The target is a Roadblock/LAMTOR2 domain-containing protein from an archaeon of the Nitrososphaerota, and the sequence shown may be a single domain of it. The site is mainly a long loop region of hydrophobic, glycine and polar residues, bordered by helices and a strand.

Target sequence: MESEKYHKIYETIQNIDSKIRFITIIDYEGRLLFGGQKEGVSNYLKPDHQKESLRHAMDAWKLRDKFSNYIGKGKYAVVEYEKIKRISIPFEENKMIYLTTEVDADHQSIVNSILKLVE

The binder is an antibody Fv, with the starting sequence: VH: QITLKESGPTLVKPTQTLTLTCTFSGFSASHFNFKVSWIRQPPGKALEWLASINYKDKTTNNPSLKSRLTVTKDTSKNQVVLTMTNMDPVDTATYYCARVLNFEFQIVGLDVWGQGTLVTVSS VL: DIQMTQSPSSLSTSVGDRVTITCRASQGILYYLAWYQQKPGKAPKLLIYAADSLLSGVASRFSGSGSGTDFTFTISSLQPEDVATYFCQQYISTPWTFGQGTKLEIK

Predicted complex (target, then binder):
Amino acid sequence: MESEKYHKIYETIQNIDSKIRFITIIDYEGRLLFGGQKEGVSNYLKPDHQKESLRHAMDAWKLRDKFSNYIGKGKYAVVEYEKIKRISIPFEENKMIYLTTEVDADHQSIVNSILKLVE
Amino acid sequence: QITLKESGPTLVKPTQTLTLTCTFSGFSASHFNFKVSWIRQPPGKALEWLASINYKDKTTNNPSLKSRLTVTKDTSKNQVVLTMTNMDPVDTATYYCARVLNFEFQIVGLDVWGQGTLVTVSS
Amino acid sequence: DIQMTQSPSSLSTSVGDRVTITCRASQGILYYLAWYQQKPGKAPKLLIYAADSLLSGVASRFSGSGSGTDFTFTISSLQPEDVATYFCQQYISTPWTFGQGTKLEIK
């Protein structure tokens, strides 16, 4: 039931843009609910570093959320590294869609598509 | 406890089609992390990866054998089936199925293997 | 295809000795390297993944290191039960490929 919903969301996001590398849905503790590395695409982070990275993404979101009473709800975050972009999008009350892309991806187009999907 | 076991014929004549079944337990073929691979080892030689199948029945085949291999899955029976056409004496090998360990969003290796089944191809 | 080259092809040494086996990839594979142990007539057993991560339940005398193209597998103190063939495998891209193996024996 929730697994089928997450599966459909994952598949839809995977097909938005060929430059997407990694897609997950994580809970408020940064734990995997669904997703992973796109088939045929390697991950620069080892498994334990990837787990830490997801927790850091959720922790950073929680810190930003402290100001939502003053400046409104956070909509998304994009962090660009030399090799990849990391994108965080809130999903339902207590979850996050987390993905990575190639550096040259059109992240705004990707974000807009995902926001429309999860509205 | 995770287990896999290969079953099928142990002797095949040249040109015949080989069908091997991998029966597994202790993990789910419907989980998004599911992936099982077929690997063979000719006597005294290196291991050769043949193919993998994931939870959505997407297969990846070794290009050197791609037209000869078909891999299917029966989720309700916990089975993965390898079909290999036009067998030749050079295909004599021990055939294994193995679980692809995938945790925390990445493949990390083949962590649980079946015991293997020797398939001899001779006239 | 990525070729995996192991060295040495065979090794004979004494109980308690340190054993070192190397594996070289024909192109960069980051950390996508696994080490397996195979005893005669048995299926391979995964020992190490991600170049240096020990699988749960594997003895601590086994270790791995390296990244990119050059990798090392070490047994810190050889035990009698470690007699086997050891081989590396890259899993960064298909076809996944294995080294030819290193046969380890006790003098």
């Amino acid at each position: 039931m929730e697994s089928e919903k997450y599966h459909k969301i994952y598949e839809t996001i995977q097909n938005i843009d060929s430059k997407i590398r990694f897609i997950t849905i994580i809970d408020y503790e940064g734990r995997l609910l669904f997703g992973g590395q796109k088939e045929g695409v390697s991950n620069y982070l080892k498994p334990d570093h990837q787990k830490e990275s997801l927790r850091h993404a959720m922790d950073a979101w929680k810190l930003r959320d402290k100001f939502s009473n003053y400046i409104g709800k956070g909509k998304y975050a994009v962090v660009e590294y030399e090799k990849i972009k990391r994108i965080s999008i809130p999903f339902e009350e207590n979850k996050m869609i987390y993905l990575t892309t190639e550096v040259d991806a059109d992240h705004q187009s990707i974000v807009n598509s995902i926001l429309k999907l999860v509205e | 406890q995770i287990t896999l076991k290969e079953s099928g014929p142990t002797l095949v004549k040249p040109t015949q089609t080989l069908t091997l079944t991998c029966t597994f337990s202790g993990f789910s073929a419907s989980h998004f992390n599911f992936k099982v691979s077929w690997i063979r080892q000719p006597p005294g030689k290196a291991l050769e990866w043949l193919a993998s199948i994931n939870y959505k029945d997407k297969t990846t085949n070794n290009p050197s054998l791609k037209s000869r291999l078909t891999v299917t899955k029966d989720t309700s029976k916990n089975q993965v089936v390898l079909t290999m056409t036009n067998m030749d004496p050079v295909d004599t090998a021990t055939y294994y199925c193995a679980r692809v360990l995938n945790f925390e969003f990445q493949i990390v290796g083949l962590d649980v293997w079946g015991q293997g089944t020797l398939v001899t191809v001779s006239s | 295809d990525i070729q995996m080259t192991q060295s040495p092809s065979s090794l004979s040494t004494s109980v308690g000795d340190r054993v070192t086996i190397t594996c070289r990839a024909s192109q960069g594979i980051l950390y996508y390297l696994a080490w397996y142990q195979q005893k005669p007539g048995k299926a391979p057993k995964l020992l190490i993944y991600a170049a240096d991560s020990l699988l749960s339940g594997v003895a601590s005398r086994f270790s791995g290191s390296g990244s990119g193209t050059d990798f090392t597998f070490t047994i810190s103190s050889l035990q009698p039960e470690d007699v086997a063939t050891y081989f590396c495998q890259q899993y960064i891209s298909t076809p996944w490929t294995f080294g030819q193996g290193t046969k380890l024996e006790i003098k």

Binder residues carry the prefix HC or LC, for heavy or light chain, and unprefixed residues belong to the target. Numbering runs sequentially along each chain and follows no antibody scheme. All structures and binding outcomes here are computational estimates, and none has been measured.

In the starting model, HC Phe32 rests on Leu32 and Phe34, while HC Tyr55 and HC Lys56 meet His7. The third heavy-chain binding loop, CDR-H3, reaches from Leu32 to Lys51. LC Tyr31 and LC Tyr32 line the segment from Ser42 to Lys46, and LC Asp52 pairs with Lys46. Each variant is compared with the template, meaning the best design so far, which at first is this one.

The replacement HC K35N, in CDR-H1, is predicted to destabilize the complex. HC Lys35 forms a salt bridge with Glu39, which the shorter, neutral asparagine cannot reproduce. That loss is a plausible cause, but the variant cannot be placed reliably on the target, so its contacts are unknown. The lysine stays.

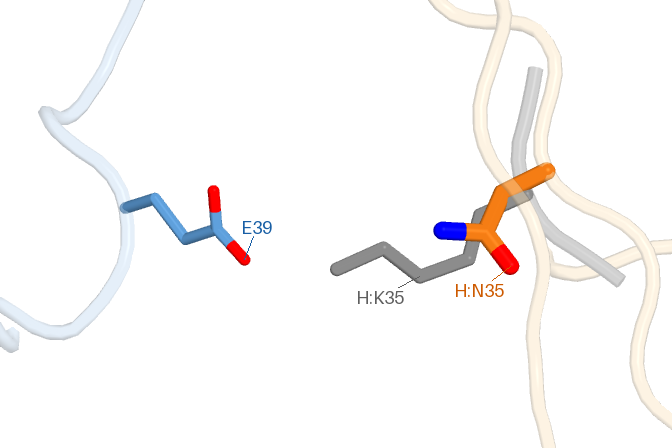
HC K35N beside Glu39, with the old side chain in gray, the new one in orange and the target in blue. The close-ups each come from a single predicted structure, whose polar contacts are dashed; the text goes by what most predictions agree on, which may be fewer bonds.

LC L30R, in CDR-L1, is expected to hurt badly and is set aside. LC Leu30 only grazes Ser42, Asn43 and Tyr44, and the arginine variant yields no trustworthy binding geometry. A long, charged side chain may be hard to accommodate at this edge, although such light contacts do not explain the size of the penalty.

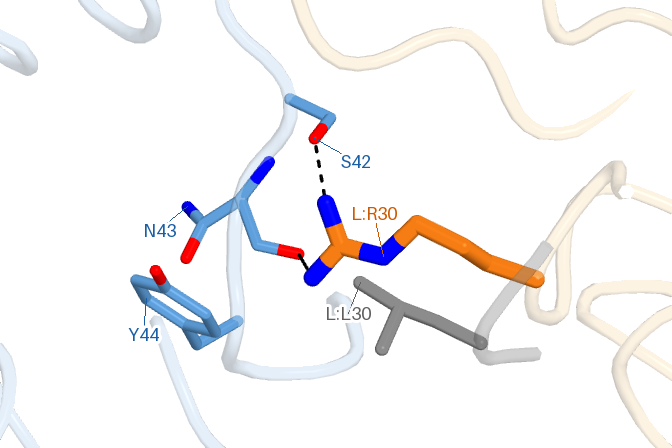
LC L30R with target residues Ser42, Asn43 and Tyr44.

In CDR-H3, HC E104W is predicted to stabilize the complex. The glutamate lies against Lys51 and forms a salt bridge with it. Tryptophan gives up the charge pair but spreads over Phe22, Pro47, Gln50 and Lys51, and its backbone hydrogen-bonds to that of Gln37. Covering this surface with a broad indole ring is probably worth more than the salt bridge.

Other contacts shift too: HC Phe32 reaches Leu33, HC Phe105 reaches Tyr10, HC Lys58 takes over Glu39 from HC Lys35, and HC Tyr55 stops packing against His7. This variant becomes the template.

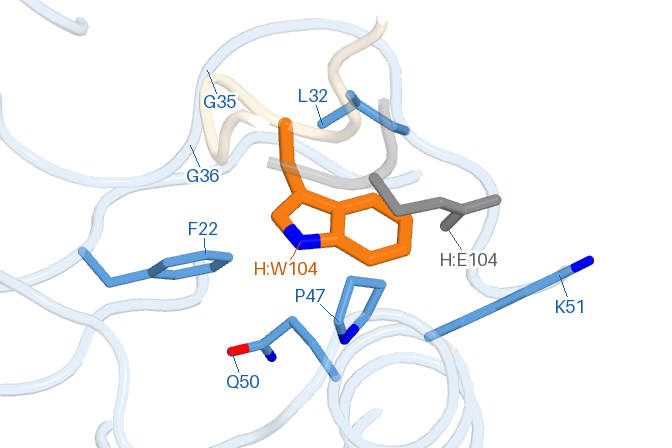
HC E104W among target residues including Phe22, Pro47, Gln50 and Lys51.

Predicted stability is about the same with HC Y55N, in CDR-H2. The tyrosine hydrogen-bonds to His7 and leans on Phe34, whereas asparagine has no lasting contact. HC Phe32 and HC Phe105 also lose some packing, but HC Lys56 pairs with Glu11, HC Trp104 meets Leu32 and LC Tyr31 meets Tyr44. These gains may offset the losses, and the template is unchanged.

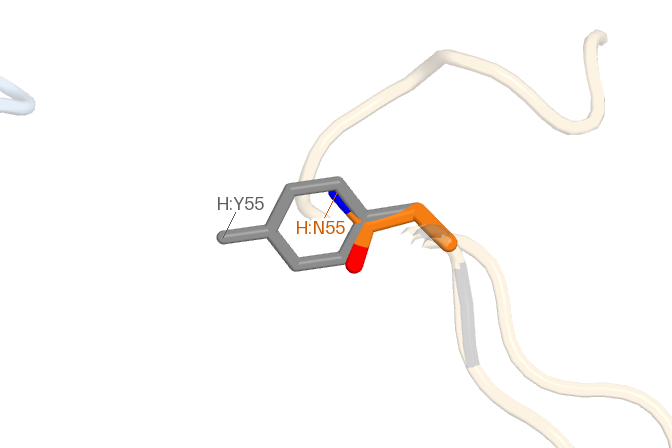
HC Y55N, with the old binder laid onto the new pose and no target residue near enough to be drawn.

HC W104D is expected to hurt. In place of the tryptophan's broad packing and backbone bond to Gln37, aspartate merely brushes Leu32. HC Phe32 comes away from Leu32 and Leu33, and Glu39 passes back from HC Lys58 to HC Lys35. Both acidic residues thus rank below tryptophan, suggesting that surface coverage matters more here than a charge opposite Lys51. Tryptophan is retained.

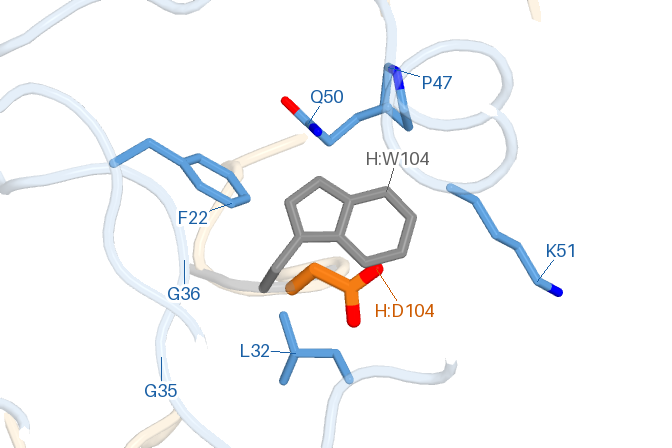
HC W104D with nearby target residues, including Phe22, Leu32, Pro47 and Lys51.

The CDR-L3 replacement LC I92H is expected to make little difference. The isoleucine has no persistent target contact in this template. Histidine adds a hydrogen bond to Ser42, and HC Trp104 picks up Leu32. A new hydrogen bond often only replaces one made with water, which may be why nothing is gained. The replacement is not carried forward.

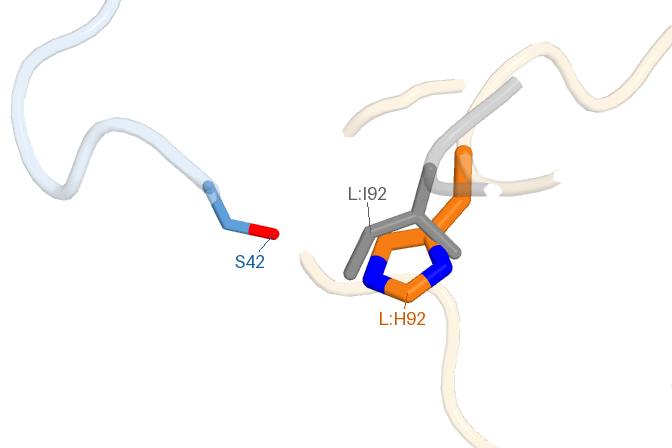
LC I92H next to target Ser42.

LC Y49F, in the framework, is predicted neither to stabilize nor to destabilize the complex appreciably. Tyrosine sits against Pro47, while phenylalanine hardly reaches it. Meanwhile HC Trp104 gains contact with Leu32, and HC Phe105 with Gln37. The framework contact appears to be minor or readily compensated, and the template keeps its tyrosine.

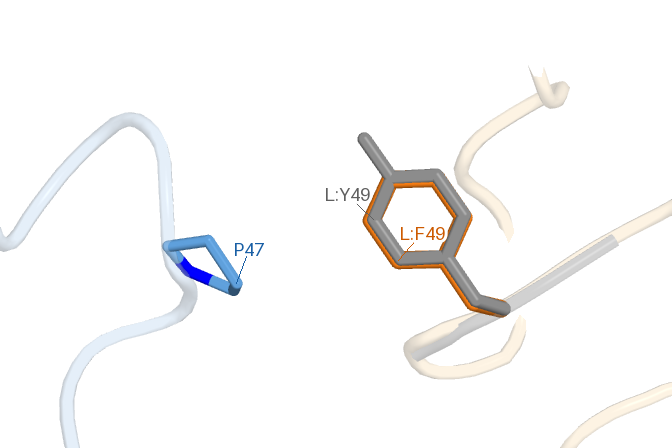
LC Y49F next to target Pro47.

With HC Y55F, the modelled complex is about as stable as the template. Removing the hydroxyl removes the hydrogen bond to His7, but the ring packs against both His7 and Phe34. As with asparagine, the hydrogen bond seems dispensable. The template stands.

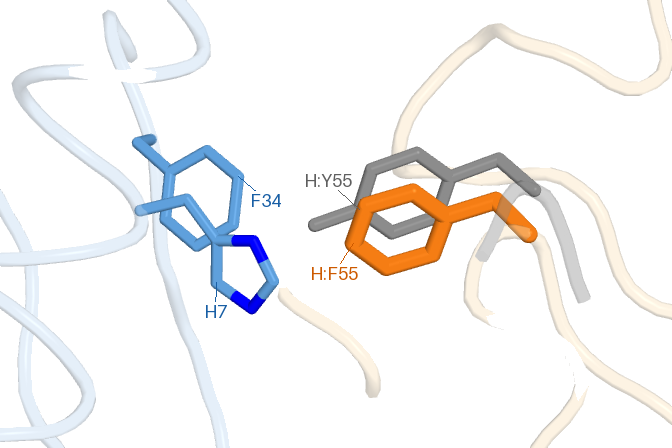
HC Y55F with target residues His7 and Phe34.

LC Y31F, in CDR-L1, is predicted to be roughly neutral and is not adopted. The tyrosine hydrogen-bonds to the backbone of Asn43 and Leu45 and packs against both, as well as Lys46. Phenylalanine loses those bonds yet lies along Tyr44, Leu45 and Lys46, while HC Trp104 gains Leu32. Ring packing can apparently make up for the missing hydroxyl.

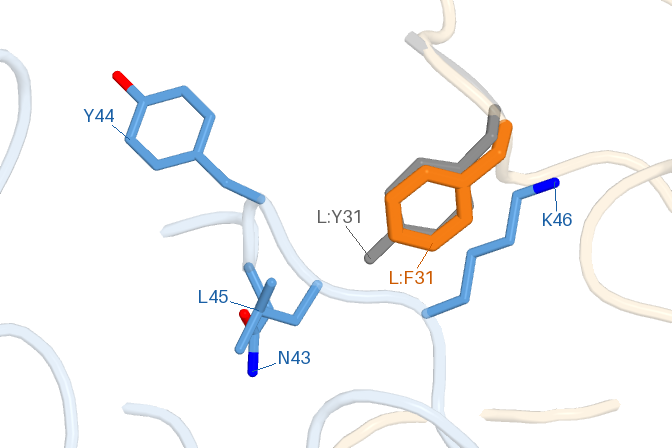
LC Y31F beside the target segment from Asn43 to Lys46.

At the same position, LC Y31L is predicted to destabilize the complex severely. Where tyrosine has a defined seat along Asn43, Leu45 and Lys46, the leucine variant has no dependable placement to inspect. Since phenylalanine is tolerated, the lost hydroxyl is unlikely to be the cause. More probably, a branched aliphatic group cannot stand in for a flat ring. The variant is dropped.

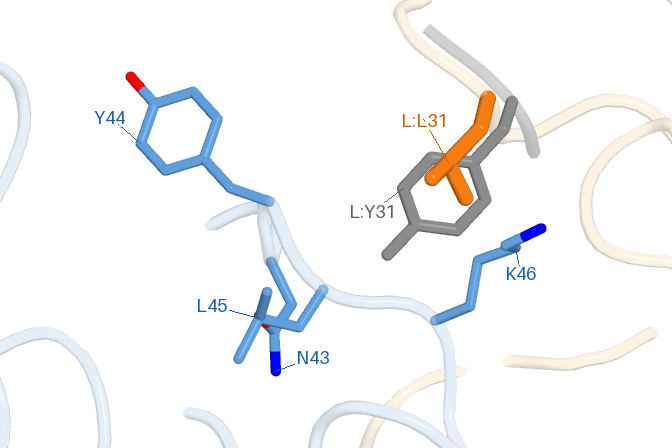
LC Y31L with target residues Asn43, Tyr44, Leu45 and Lys46.

LC Y31H is expected to help, and becomes the template. Histidine lacks the tyrosine's bonds to the target backbone and rests on Tyr44, Leu45 and Lys46. Elsewhere, HC Tyr55 regains packing with His7, HC Lys56 pairs with Glu11 and HC Trp104 touches Leu32, while HC Phe32 leaves Leu32 and Leu33.

The series at this position suggests a preference for a planar ring. The smaller, polar imidazole may suit a surface with exposed backbone groups, but it touches the same residues as phenylalanine, so its contacts alone do not explain the advantage.

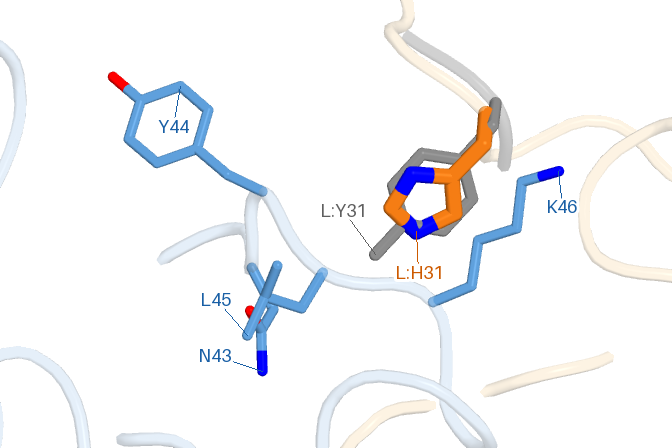
LC Y31H alongside target residues Asn43 to Lys46.

A less stable complex is predicted for LC L30G. In this template LC Leu30 packs against Tyr44, and glycine holds no steady contact. LC Ile92 also loses Ser42. New packing of HC Phe32 on Leu32, HC Trp104 on Leu54 and LC Tyr49 on Pro47 does not make up the difference. With both arginine and glycine disfavored, a medium-sized nonpolar side chain seems to fit here, and leucine stays.

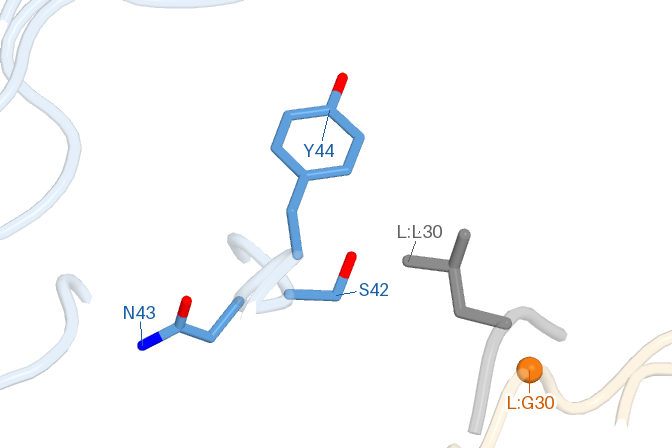
LC L30G near target residues Ser42, Asn43 and Tyr44.

LC Y32F, also in CDR-L1, is expected to hurt. The ring still lies on Ser42, but the hydrogen bond to the Asn43 backbone is gone, and HC Gln106 loses its packing against Pro47. Unlike the hydroxyl at LC position 31, this one appears to matter, perhaps by holding the target loop in register with both chains. The tyrosine is kept.

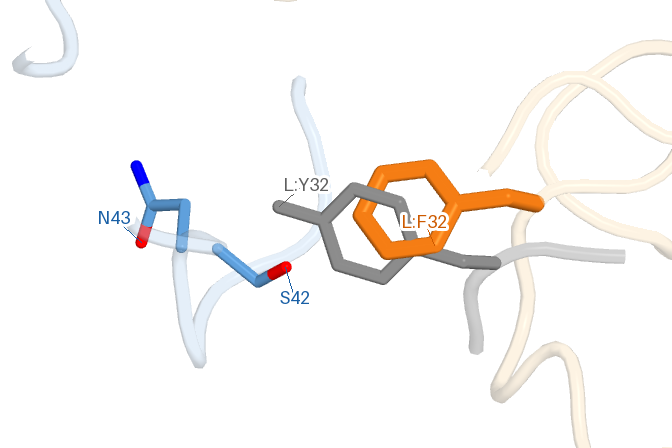
LC Y32F with target residues Ser42 and Asn43.

HC F105G, in CDR-H3, is predicted to stabilize the complex greatly. Phenylalanine packs against Tyr10, Gly35, Gly36 and Gln37, whereas glycine makes a main-chain hydrogen bond with the backbone of Gln37. HC Phe32 gains Leu32, Leu33 and Gly35. The salt bridge from HC Lys56 to Glu11 is lost, as are the contacts of HC Trp104 with Pro47 and LC Leu30 with Tyr44.

The target's own Gly35 and Gly36 leave its backbone accessible, and removing a bulky ring probably lets the two main chains fit together more closely. A side chain can make many contacts and still obstruct a better arrangement. This variant is the new template.

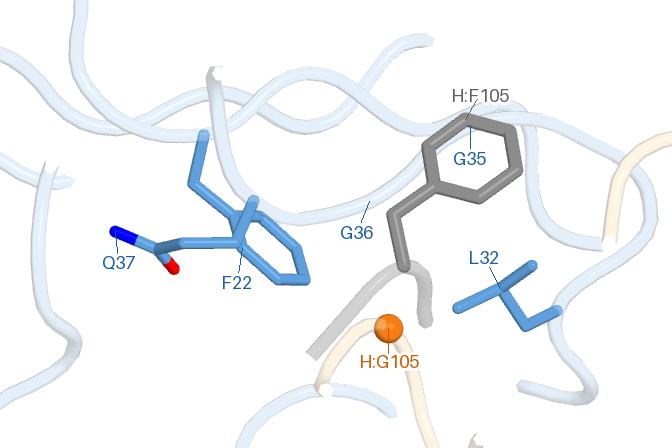
HC F105G near target Phe22, Leu32 and Gly35 to Gln37, with the old binder laid onto the new pose.

For HC W104M, the prediction is strong destabilization. Tryptophan now spans Arg31, Leu32, Gln50, Lys51 and Leu54. Methionine keeps Leu32, Gln50 and Lys51 and adds Pro47 and a backbone bond to Gln37, while LC His31 gains Leu45. It misses Arg31 and Leu54, however. That exchange hardly accounts for so large a penalty, and a thin, flexible chain may simply fill the space less well than a rigid indole. Tryptophan remains.

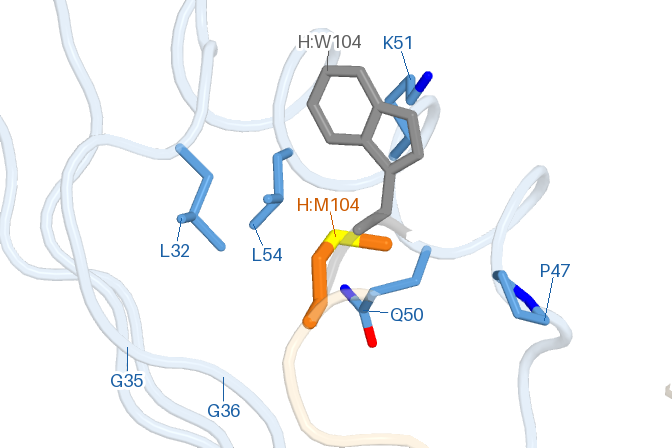
HC W104M among target residues including Leu32, Pro47, Gln50, Lys51 and Leu54.

On the present template, HC Y55F is expected neither to help nor to hurt. The hydrogen bond to His7 disappears while packing against it persists. The hydroxyl therefore seems to contribute little in either background, and the template is left as it is.

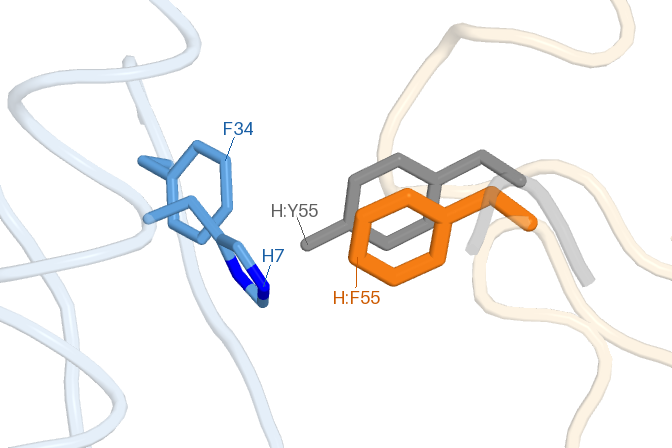
HC Y55F beside His7 and Phe34 of the target.

HC G105A is predicted to destabilize the complex. Alanine touches Phe22, Leu32 and Gly36 but lacks the glycine's backbone bond to Gln37. The salt bridge between HC Lys35 and Glu39, present in this template, is lost too. Alanine and phenylalanine both offer packing and both rank below glycine, which suggests that even a methyl group disturbs the main-chain fit, through bulk or reduced backbone freedom. Glycine is retained.

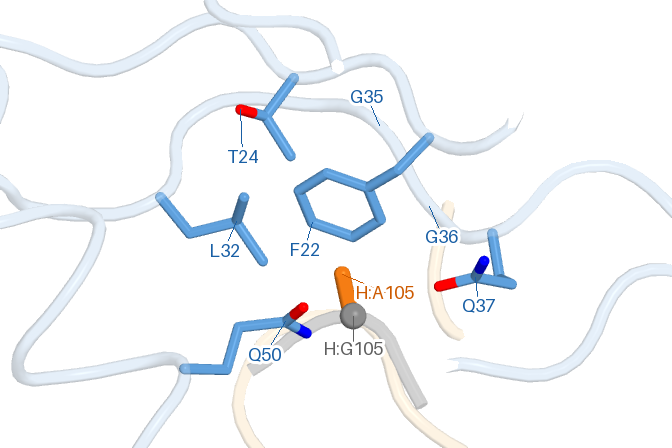
HC G105A among target residues including Phe22, Leu32, Gly36 and Gln37.

The best design overall carries HC E104W, HC F105G and LC Y31H. It is predicted to form a far more stable complex than the starting design, and its interface is modelled with confidence.

Final sequence: VH: QITLKESGPTLVKPTQTLTLTCTFSGFSASHFNFKVSWIRQPPGKALEWLASINYKDKTTNNPSLKSRLTVTKDTSKNQVVLTMTNMDPVDTATYYCARVLNFWGQIVGLDVWGQGTLVTVSS VL: DIQMTQSPSSLSTSVGDRVTITCRASQGILHYLAWYQQKPGKAPKLLIYAADSLLSGVASRFSGSGSGTDFTFTISSLQPEDVATYFCQQYISTPWTFGQGTKLEIK

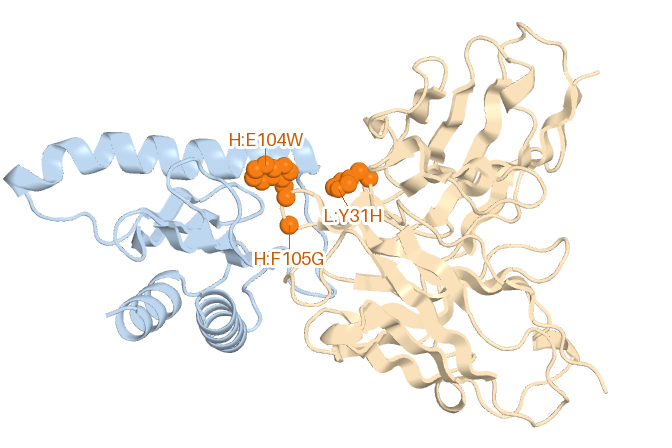
The whole final complex, with the target in pale blue, the binder in pale orange and the side chains that differ from the start as orange spheres.

Against this target, the predictions favor a CDR-H3 that sets a large ring beside a residue with no side chain. HC Trp104 bridges the loop at Arg31 and Leu32 and the helix at Gln50, Lys51 and Leu54, while HC Gly105 pairs with the Gln37 backbone. In CDR-L1 they favor leucine at LC 30, a flat ring at LC 31, preferably histidine against Lys46, and tyrosine at LC 32 to bond with the Asn43 backbone. Lysine is preferred to asparagine at HC 35, opposite Glu39.

HC Phe32 on Leu32 to Gly35, HC Gln106 on Asn43, Leu45 and Pro47, and LC Asp52 opposite Lys46 also support the modelled interface, though no variant tests them. HC 55, LC 49 and LC 92 tolerate the replacements tried without predicted gain. The predictions argue against acidic residues or methionine at HC 104, alanine or phenylalanine at HC 105, arginine or glycine at LC 30, leucine at LC 31 and removal of the hydroxyl at LC 32.